The target was a type II toxin-antitoxin system RelE/ParE family toxin from Corynebacterium variabile: MRFAQQDLKEYWLGGRLPRRVPPELRKRLSMKLATLAAVTSLEQLRIPPSNNLEKLRGDWDGYFSIRANQKYRIVFRWTEEGADDVDIIDYH

The starting binder was a nanobody: QVQLQESGGGLVQAGGSLRLSCAASGHTYNLSAVGWFRQAPGKEREFVGAIILRTGSTSYADSVKDRFTISRDNAKNTVYLEMNNLKPEDTAVYYCAARDFNEGSTYGEEDFEYWGQGTQVTVSS

Structure prediction before any mutation:
Amino acid sequence: MRFAQQDLKEYWLGGRLPRRVPPELRKRLSMKLATLAAVTSLEQLRIPPSNNLEKLRGDWDGYFSIRANQKYRIVFRWTEEGADDVDIIDYH
Amino acid sequence: QVQLQESGGGLVQAGGSLRLSCAASGHTYNLSAVGWFRQAPGKEREFVGAIILRTGSTSYADSVKDRFTISRDNAKNTVYLEMNNLKPEDTAVYYCAARDFNEGSTYGEEDFEYWGQGTQVTVSS
Repeated sequence: MRFAQQDLKEYWLGGRLPRRVPPELRKRLSMKLATLAAVTSLEQLRIPPSNNLEKLRGDWDGYFSIRANQKYRIVFRWTEEGADDVDIIDYH
Repeated sequence: QVQLQESGGGLVQAGGSLRLSCAASGHTYNLSAVGWFRQAPGKEREFVGAIILRTGSTSYADSVKDRFTISRDNAKNTVYLEMNNLKPEDTAVYYCAARDFNEGSTYGEEDFEYWGQGTQVTVSS
């Protein structure tokens, strides 16, 4: 699993939570990243439905997202080697 | 809360070149695209071109295609508009604009949330 930004990569490797991520999201972010690292197919992310797996369009063509909460999403590309260019963003 | 500041405008002779900069500050990590618009006196503001920040993909209005190039420096949160072979009809106030995470496919003024104050470009004949 590869990351778009260094701060999230460092968090995944045991570092501190990126400052741009609200502290209350720490547990949810870690759980969603662990899920993303563990799945072997994109369809596995449709369960639970609360992931709200979406294929993105427009500026984000070629990306997918799953929800971290009402406001934040984890975005990524999907390759034969799994999730790539992984990031967390404020979706609104 | 994103602030945009254009710079690099000025007076240039026809056939000349100019590079504009758009520096972004604030909560810039969610930005998905930066666009350039221009407004000549007595005209409506028109789209010039845009860049998708994550992919580097660019789009241009037909009137500037092959003369203008948009590029980015992600380390400086800055987007550039390189204008070559300038013509008197390129005279305008140039604005940079930005938008957050967006699934839209259009580049109208309404598709951009943040705007700079503009920089004047004047091309003399």

Residues are numbered sequentially along each chain, without an antibody scheme. Every structure and outcome here was computed, not measured.

The site centered on the target's Asp59 and Trp60. The binder's Arg99 formed a salt bridge with Asp59, while Ser32 and the backbone of Asn102 hydrogen-bonded to it and Ile52 lay against it. Binder Phe101 nestled among target Leu56, Trp60, Ile89 and Tyr91. Binder Arg54 and Glu103 paired with target Asp87 and Arg57, respectively. This design was the first baseline.

My read on Arg54→Phe + Arg99→Ala + Gly104→Lys was a large predicted loss in affinity. The binder gave up its salt bridges to target Asp87 and Asp59, and no reliable placement emerged. Leaving those carboxylates without partners was plausibly costly, though no single substitution could be blamed.

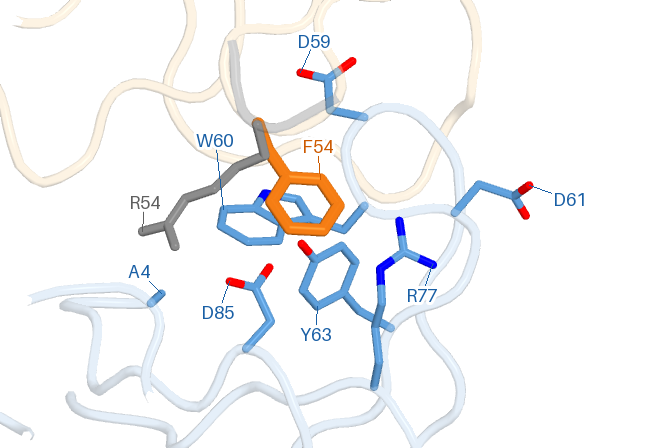
Arg54→Phe overlaid on the baseline pose near target Asp59, Trp60 and Tyr63, with the old side chain gray, the new one orange and target residues blue. Dashes in these pictures mark polar contacts in a single prediction; some don't hold up in repeat predictions, and the text doesn't count them.

Next came Ser32→Asn + Ile52→Met + Glu103→Leu, which was predicted to hurt binding badly. Leucine could supply neither Glu103's salt bridge to target Arg57 nor its hydrogen bond to Tyr91. The other substitutions reshaped the binder beside Asp59, and the modelled complex became uncertain.

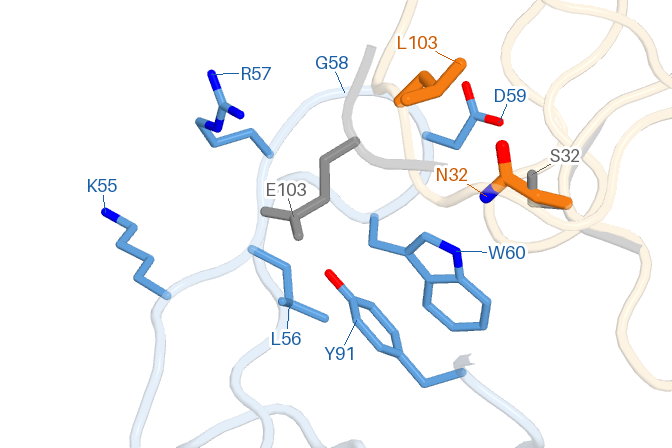
Glu103→Leu and Ser32→Asn overlaid on the baseline pose near target Arg57, Asp59 and Tyr91.

Binding-wise, the Asn30→His + Arg54→Ala + Asp100→Leu variant was computed to be severely impaired. In CDR1, Asn30 had hydrogen-bonded to the backbone of target Asp90, whereas Asp100 had only grazed His92. Alanine was too short to replace Arg54 against Trp60 and Asp87, and no convincing pose remained.

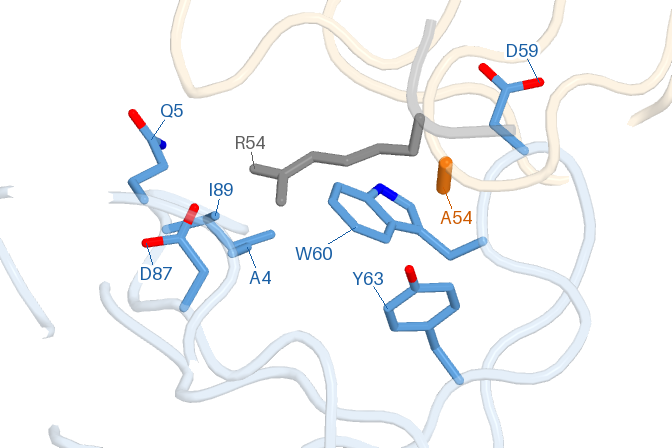
Arg54→Ala near target Trp60, Tyr63 and Asp87.

With Arg54→Ile alone, predicted binding suffered. Isoleucine offered a nonpolar surface for target Trp60 but nothing polar for Asp87. The binder's placement became unreliable, suggesting that hydrophobic bulk was not enough at this CDR2 position.

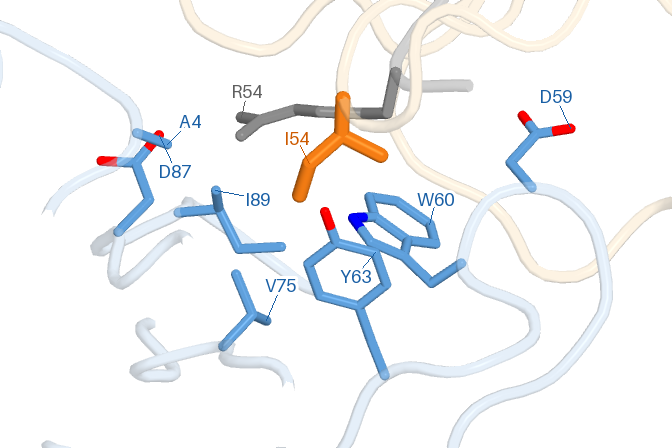
Arg54→Ile near target Trp60, Asp87 and Ile89.

Asn102→Pro likely disfavored complex formation, according to the prediction. This CDR3 residue had bonded backbone to backbone with target Asp59. Proline lacks an amide hydrogen and restricts loop shape, and either property might explain why the pose was left in doubt.

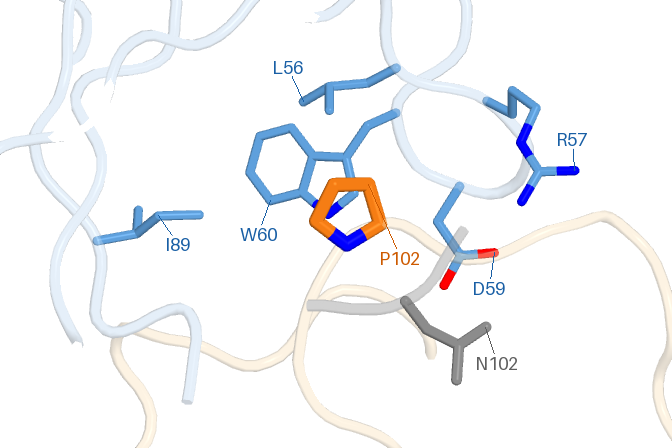
Asn102→Pro overlaid on the baseline pose near target Arg57, Asp59 and Trp60.

Following Ser32→Leu, the target was expected to be bound less well than by the baseline. The small CDR1 serine had sat against target Asp59 and Trp60. Leucine removed its hydroxyl and probably crowded that space, although no dependable pose was available to confirm this.

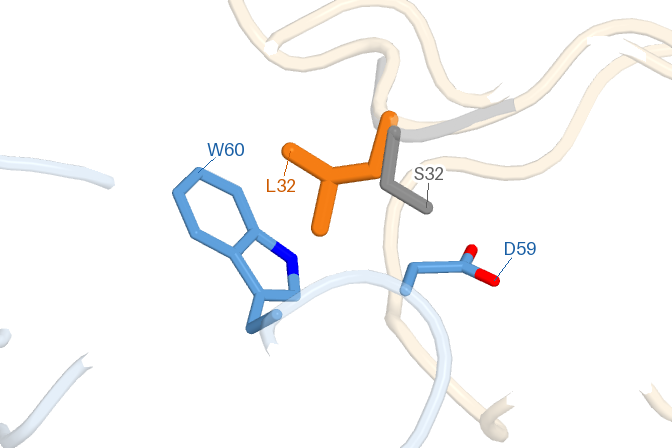
Ser32→Leu overlaid on the baseline pose beside target Asp59 and Trp60.

For Asn30→Lys + Ser32→Arg + Gly104→Asp, the computed verdict was a steep drop in affinity. Positive charges near target Asp90 and Asp59 might look complementary, but these long side chains replaced compact hydrogen-bonding ones. The new aspartate also put a like charge near Asp59. The binder found no clear placement.

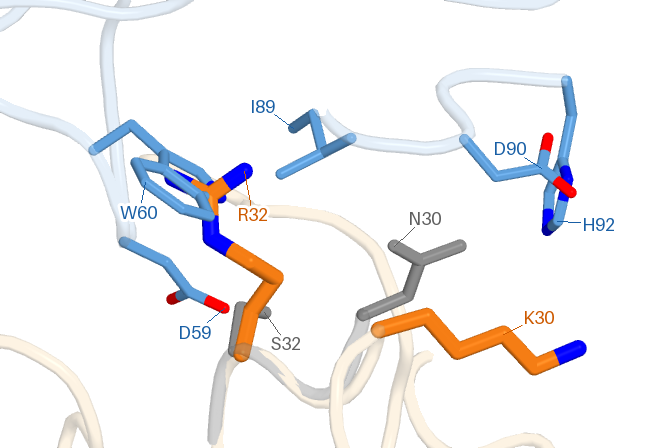
Ser32→Arg and Asn30→Lys overlaid on the baseline pose near target Asp59, Trp60 and Asp90.

Then came Asn30→Tyr + Ser32→Glu + Arg54→Met, predicted to do serious harm to binding. Glutamate brought negative charge to where serine had bonded to target Asp59, methionine could not pair with Asp87, and tyrosine replaced the small amide beside Asp90. Any of these might have unsettled the pose.

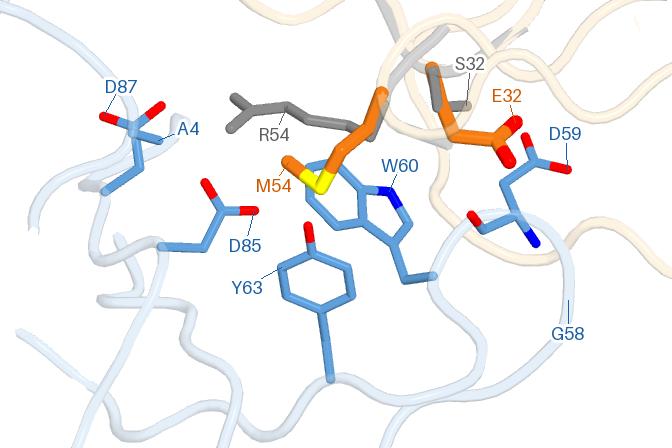
Arg54→Met and Ser32→Glu overlaid on the baseline pose near target Asp59, Trp60 and Asp87.

In predicted binding, the Ile52→Phe + Arg54→Tyr + Glu103→Gln variant was improved, and it became the baseline. Phe52 lay against target Trp60 as well as Asp59. Tyr54 met Ala4, Trp60 and Tyr63 while hydrogen-bonding to Asp87, combining an aromatic face with the polar tip that isoleucine had lacked.

Gln103 surrendered the Arg57 salt bridge but turned a likely repulsion with target Glu54 into a hydrogen bond. It also bonded to Tyr91 and the backbones of Arg57 and Gly58. Elsewhere, binder Ser32 let go of Asp59, and Asn102's backbone bond shifted to Trp60. The credit belonged to the three substitutions jointly.

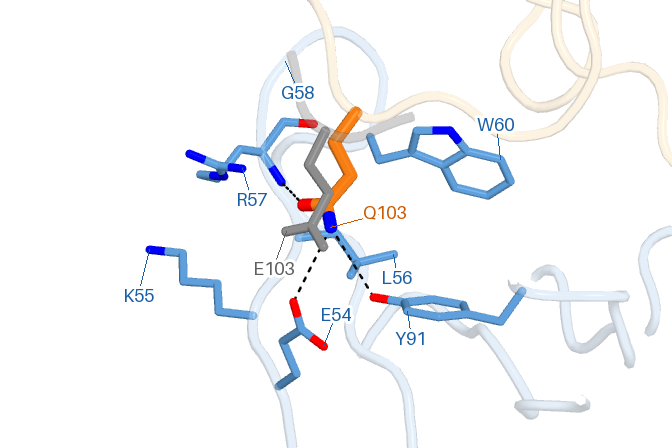
Glu103→Gln among target Glu54, Arg57, Gly58 and Tyr91.

As for Ala33→Asn, modelled binding improved greatly. The CDR1 alanine had made no lasting contact, whereas asparagine hydrogen-bonded to target Asp59. Giving that carboxylate another donor apparently outweighed the contacts lost elsewhere, including Gln103's bond to target Glu54. Asn33 joined the baseline.

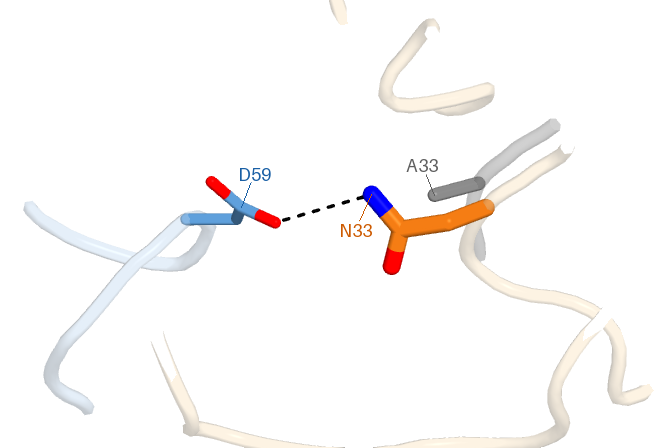
Ala33→Asn beside target Asp59.

Tyr54→Ala + Asp100→Gln + Ser105→Gly was predicted to strongly disfavor complex formation, and left no trustworthy pose. Binder Asp100 and Ser105 had made little or no contact. Losing Tyr54's ring against target Ala4 and Trp60, along with its bond to Asp87, was therefore the likeliest cause.

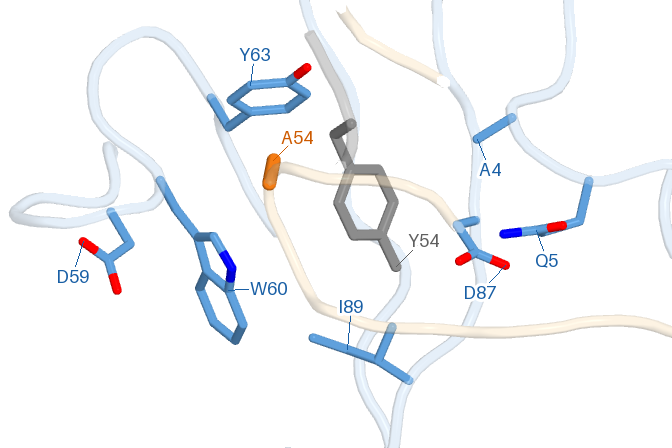
Tyr54→Ala near target Ala4, Trp60 and Asp87.

After Tyr29→His + Phe101→Tyr + Tyr107→Gly, the target was expected to be held far more weakly than by the baseline. Tyr29 had rested on target Gln5 and Arg20, and Tyr107 had hydrogen-bonded to Asp59. Besides losing those side chains, the binder gained a hydroxyl at Phe101's largely nonpolar patch. With the pose unresolved, these effects could not be separated.

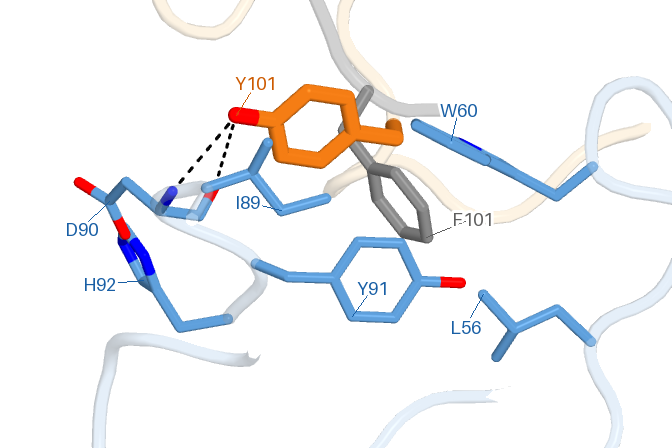
Phe101→Tyr among target Leu56, Trp60, Ile89 and Tyr91.

My read on Ser32→Pro was a major loss in computed affinity. By then the serine contacted only target Trp60, so a missing bond to Asp59 could not explain it. Proline may have distorted CDR1 next to Asn33, and the binder's position became doubtful.

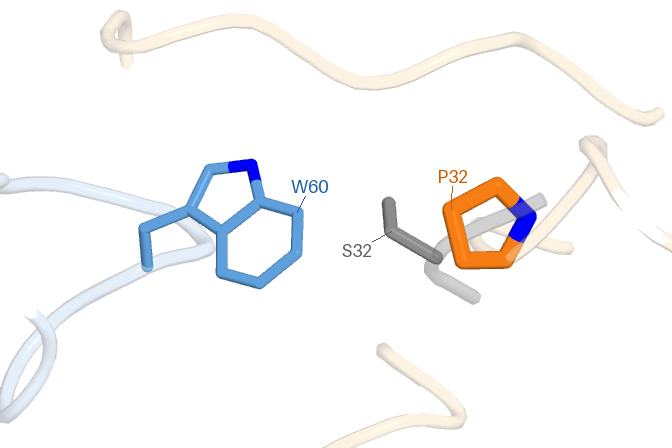
Ser32→Pro beside target Trp60.

Consider Arg99→Lys + Gly104→Lys + Tyr107→His, which was predicted to hurt binding substantially and gave no settled pose. All three positions lay near target Asp59. Lysine kept Arg99's charge without its forked hydrogen-bonding group, and histidine was shorter than Tyr107. Geometry around Asp59 seemed to matter more than added positive charge.

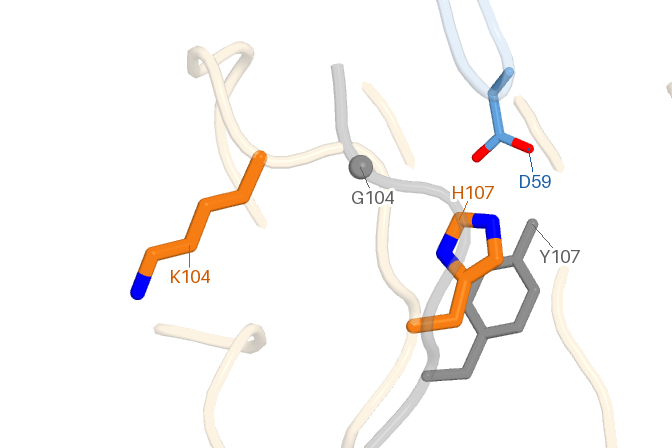
Tyr107→His and Gly104→Lys overlaid on the baseline pose near target Asp59.

The Phe52→Tyr + Tyr54→Arg + Phe101→Leu variant was heavily impaired in predicted binding. Each replaced ring had touched target Trp60, and together the substitutions probably disrupted that aromatic cluster. Even with arginine restored as a possible partner for Asp87, no credible complex emerged.

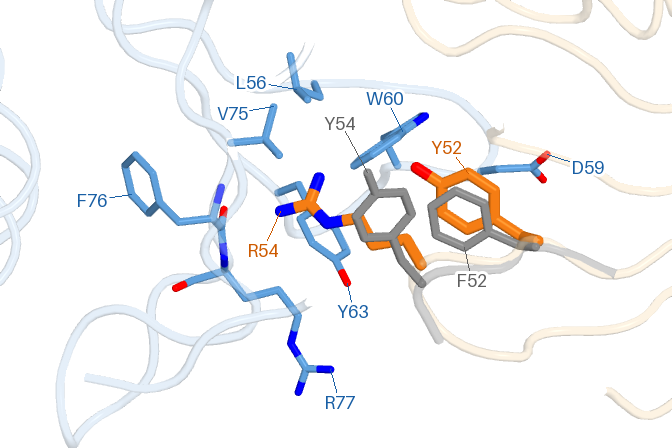
Tyr54→Arg and Phe52→Tyr overlaid on the baseline pose near target Asp59, Trp60 and Tyr63.

With Ser57→Lys + Gly104→Ser + Gly108→Ser, predicted binding improved, and all three were kept. Binder Lys57 and Ser108 made no sustained contact, and Ser104 only brushed target Gly58 and Asp59, as glycine had. Binder Tyr107 now also lay against Asp59. The contacts did little to explain the gain, though replacing glycines may have steadied CDR3.

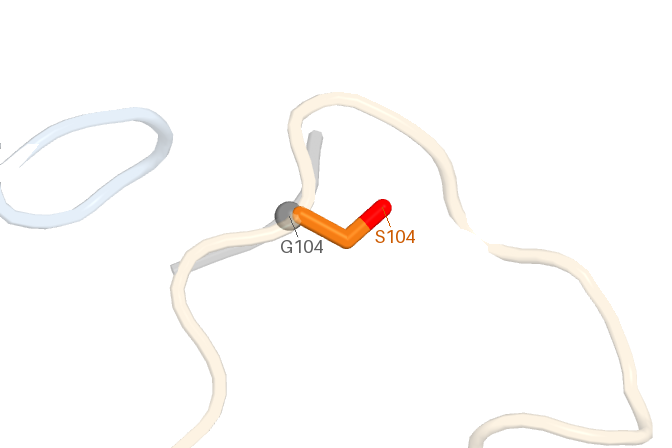
Gly104→Ser, with no target residue close enough to be drawn.

That design was the best overall, with a confidently modelled interface and far better predicted binding than the start. It carried Ala33→Asn + Ile52→Phe + Arg54→Tyr + Ser57→Lys + Glu103→Gln + Gly104→Ser + Gly108→Ser: QVQLQESGGGLVQAGGSLRLSCAASGHTYNLSNVGWFRQAPGKEREFVGAIFLYTGKTSYADSVKDRFTISRDNAKNTVYLEMNNLKPEDTAVYYCAARDFNQSSTYSEEDFEYWGQGTQVTVSS

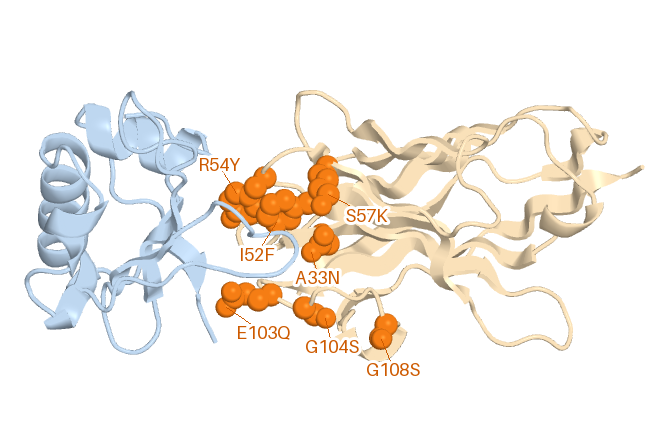
The whole final complex, with the target pale blue, the binder pale orange and side chains that differ from the start as orange spheres.

For this target, the predictions favored surrounding Asp59 with well-placed donors, namely binder Asn33, Arg99 and Tyr107. They favored aromatic rings around target Trp60, supplied by Phe52, Tyr54 and Phe101, with Tyr54's hydroxyl also reaching Asp87. At the edges, the preferred binder had neutral Gln103 against target Leu56 and Arg57, Asn30 bonded to the Asp90 backbone, and Tyr29 on Arg20.

The predictions argued against proline at binder positions 32 and 102, bulk in place of Ser32, and a purely nonpolar residue at 54. Designs that added charge near Asp59 also fared poorly, though only tested in combinations. Overall, the predictions favored precise hydrogen bonds to Asp59, set beside close aromatic packing on Trp60.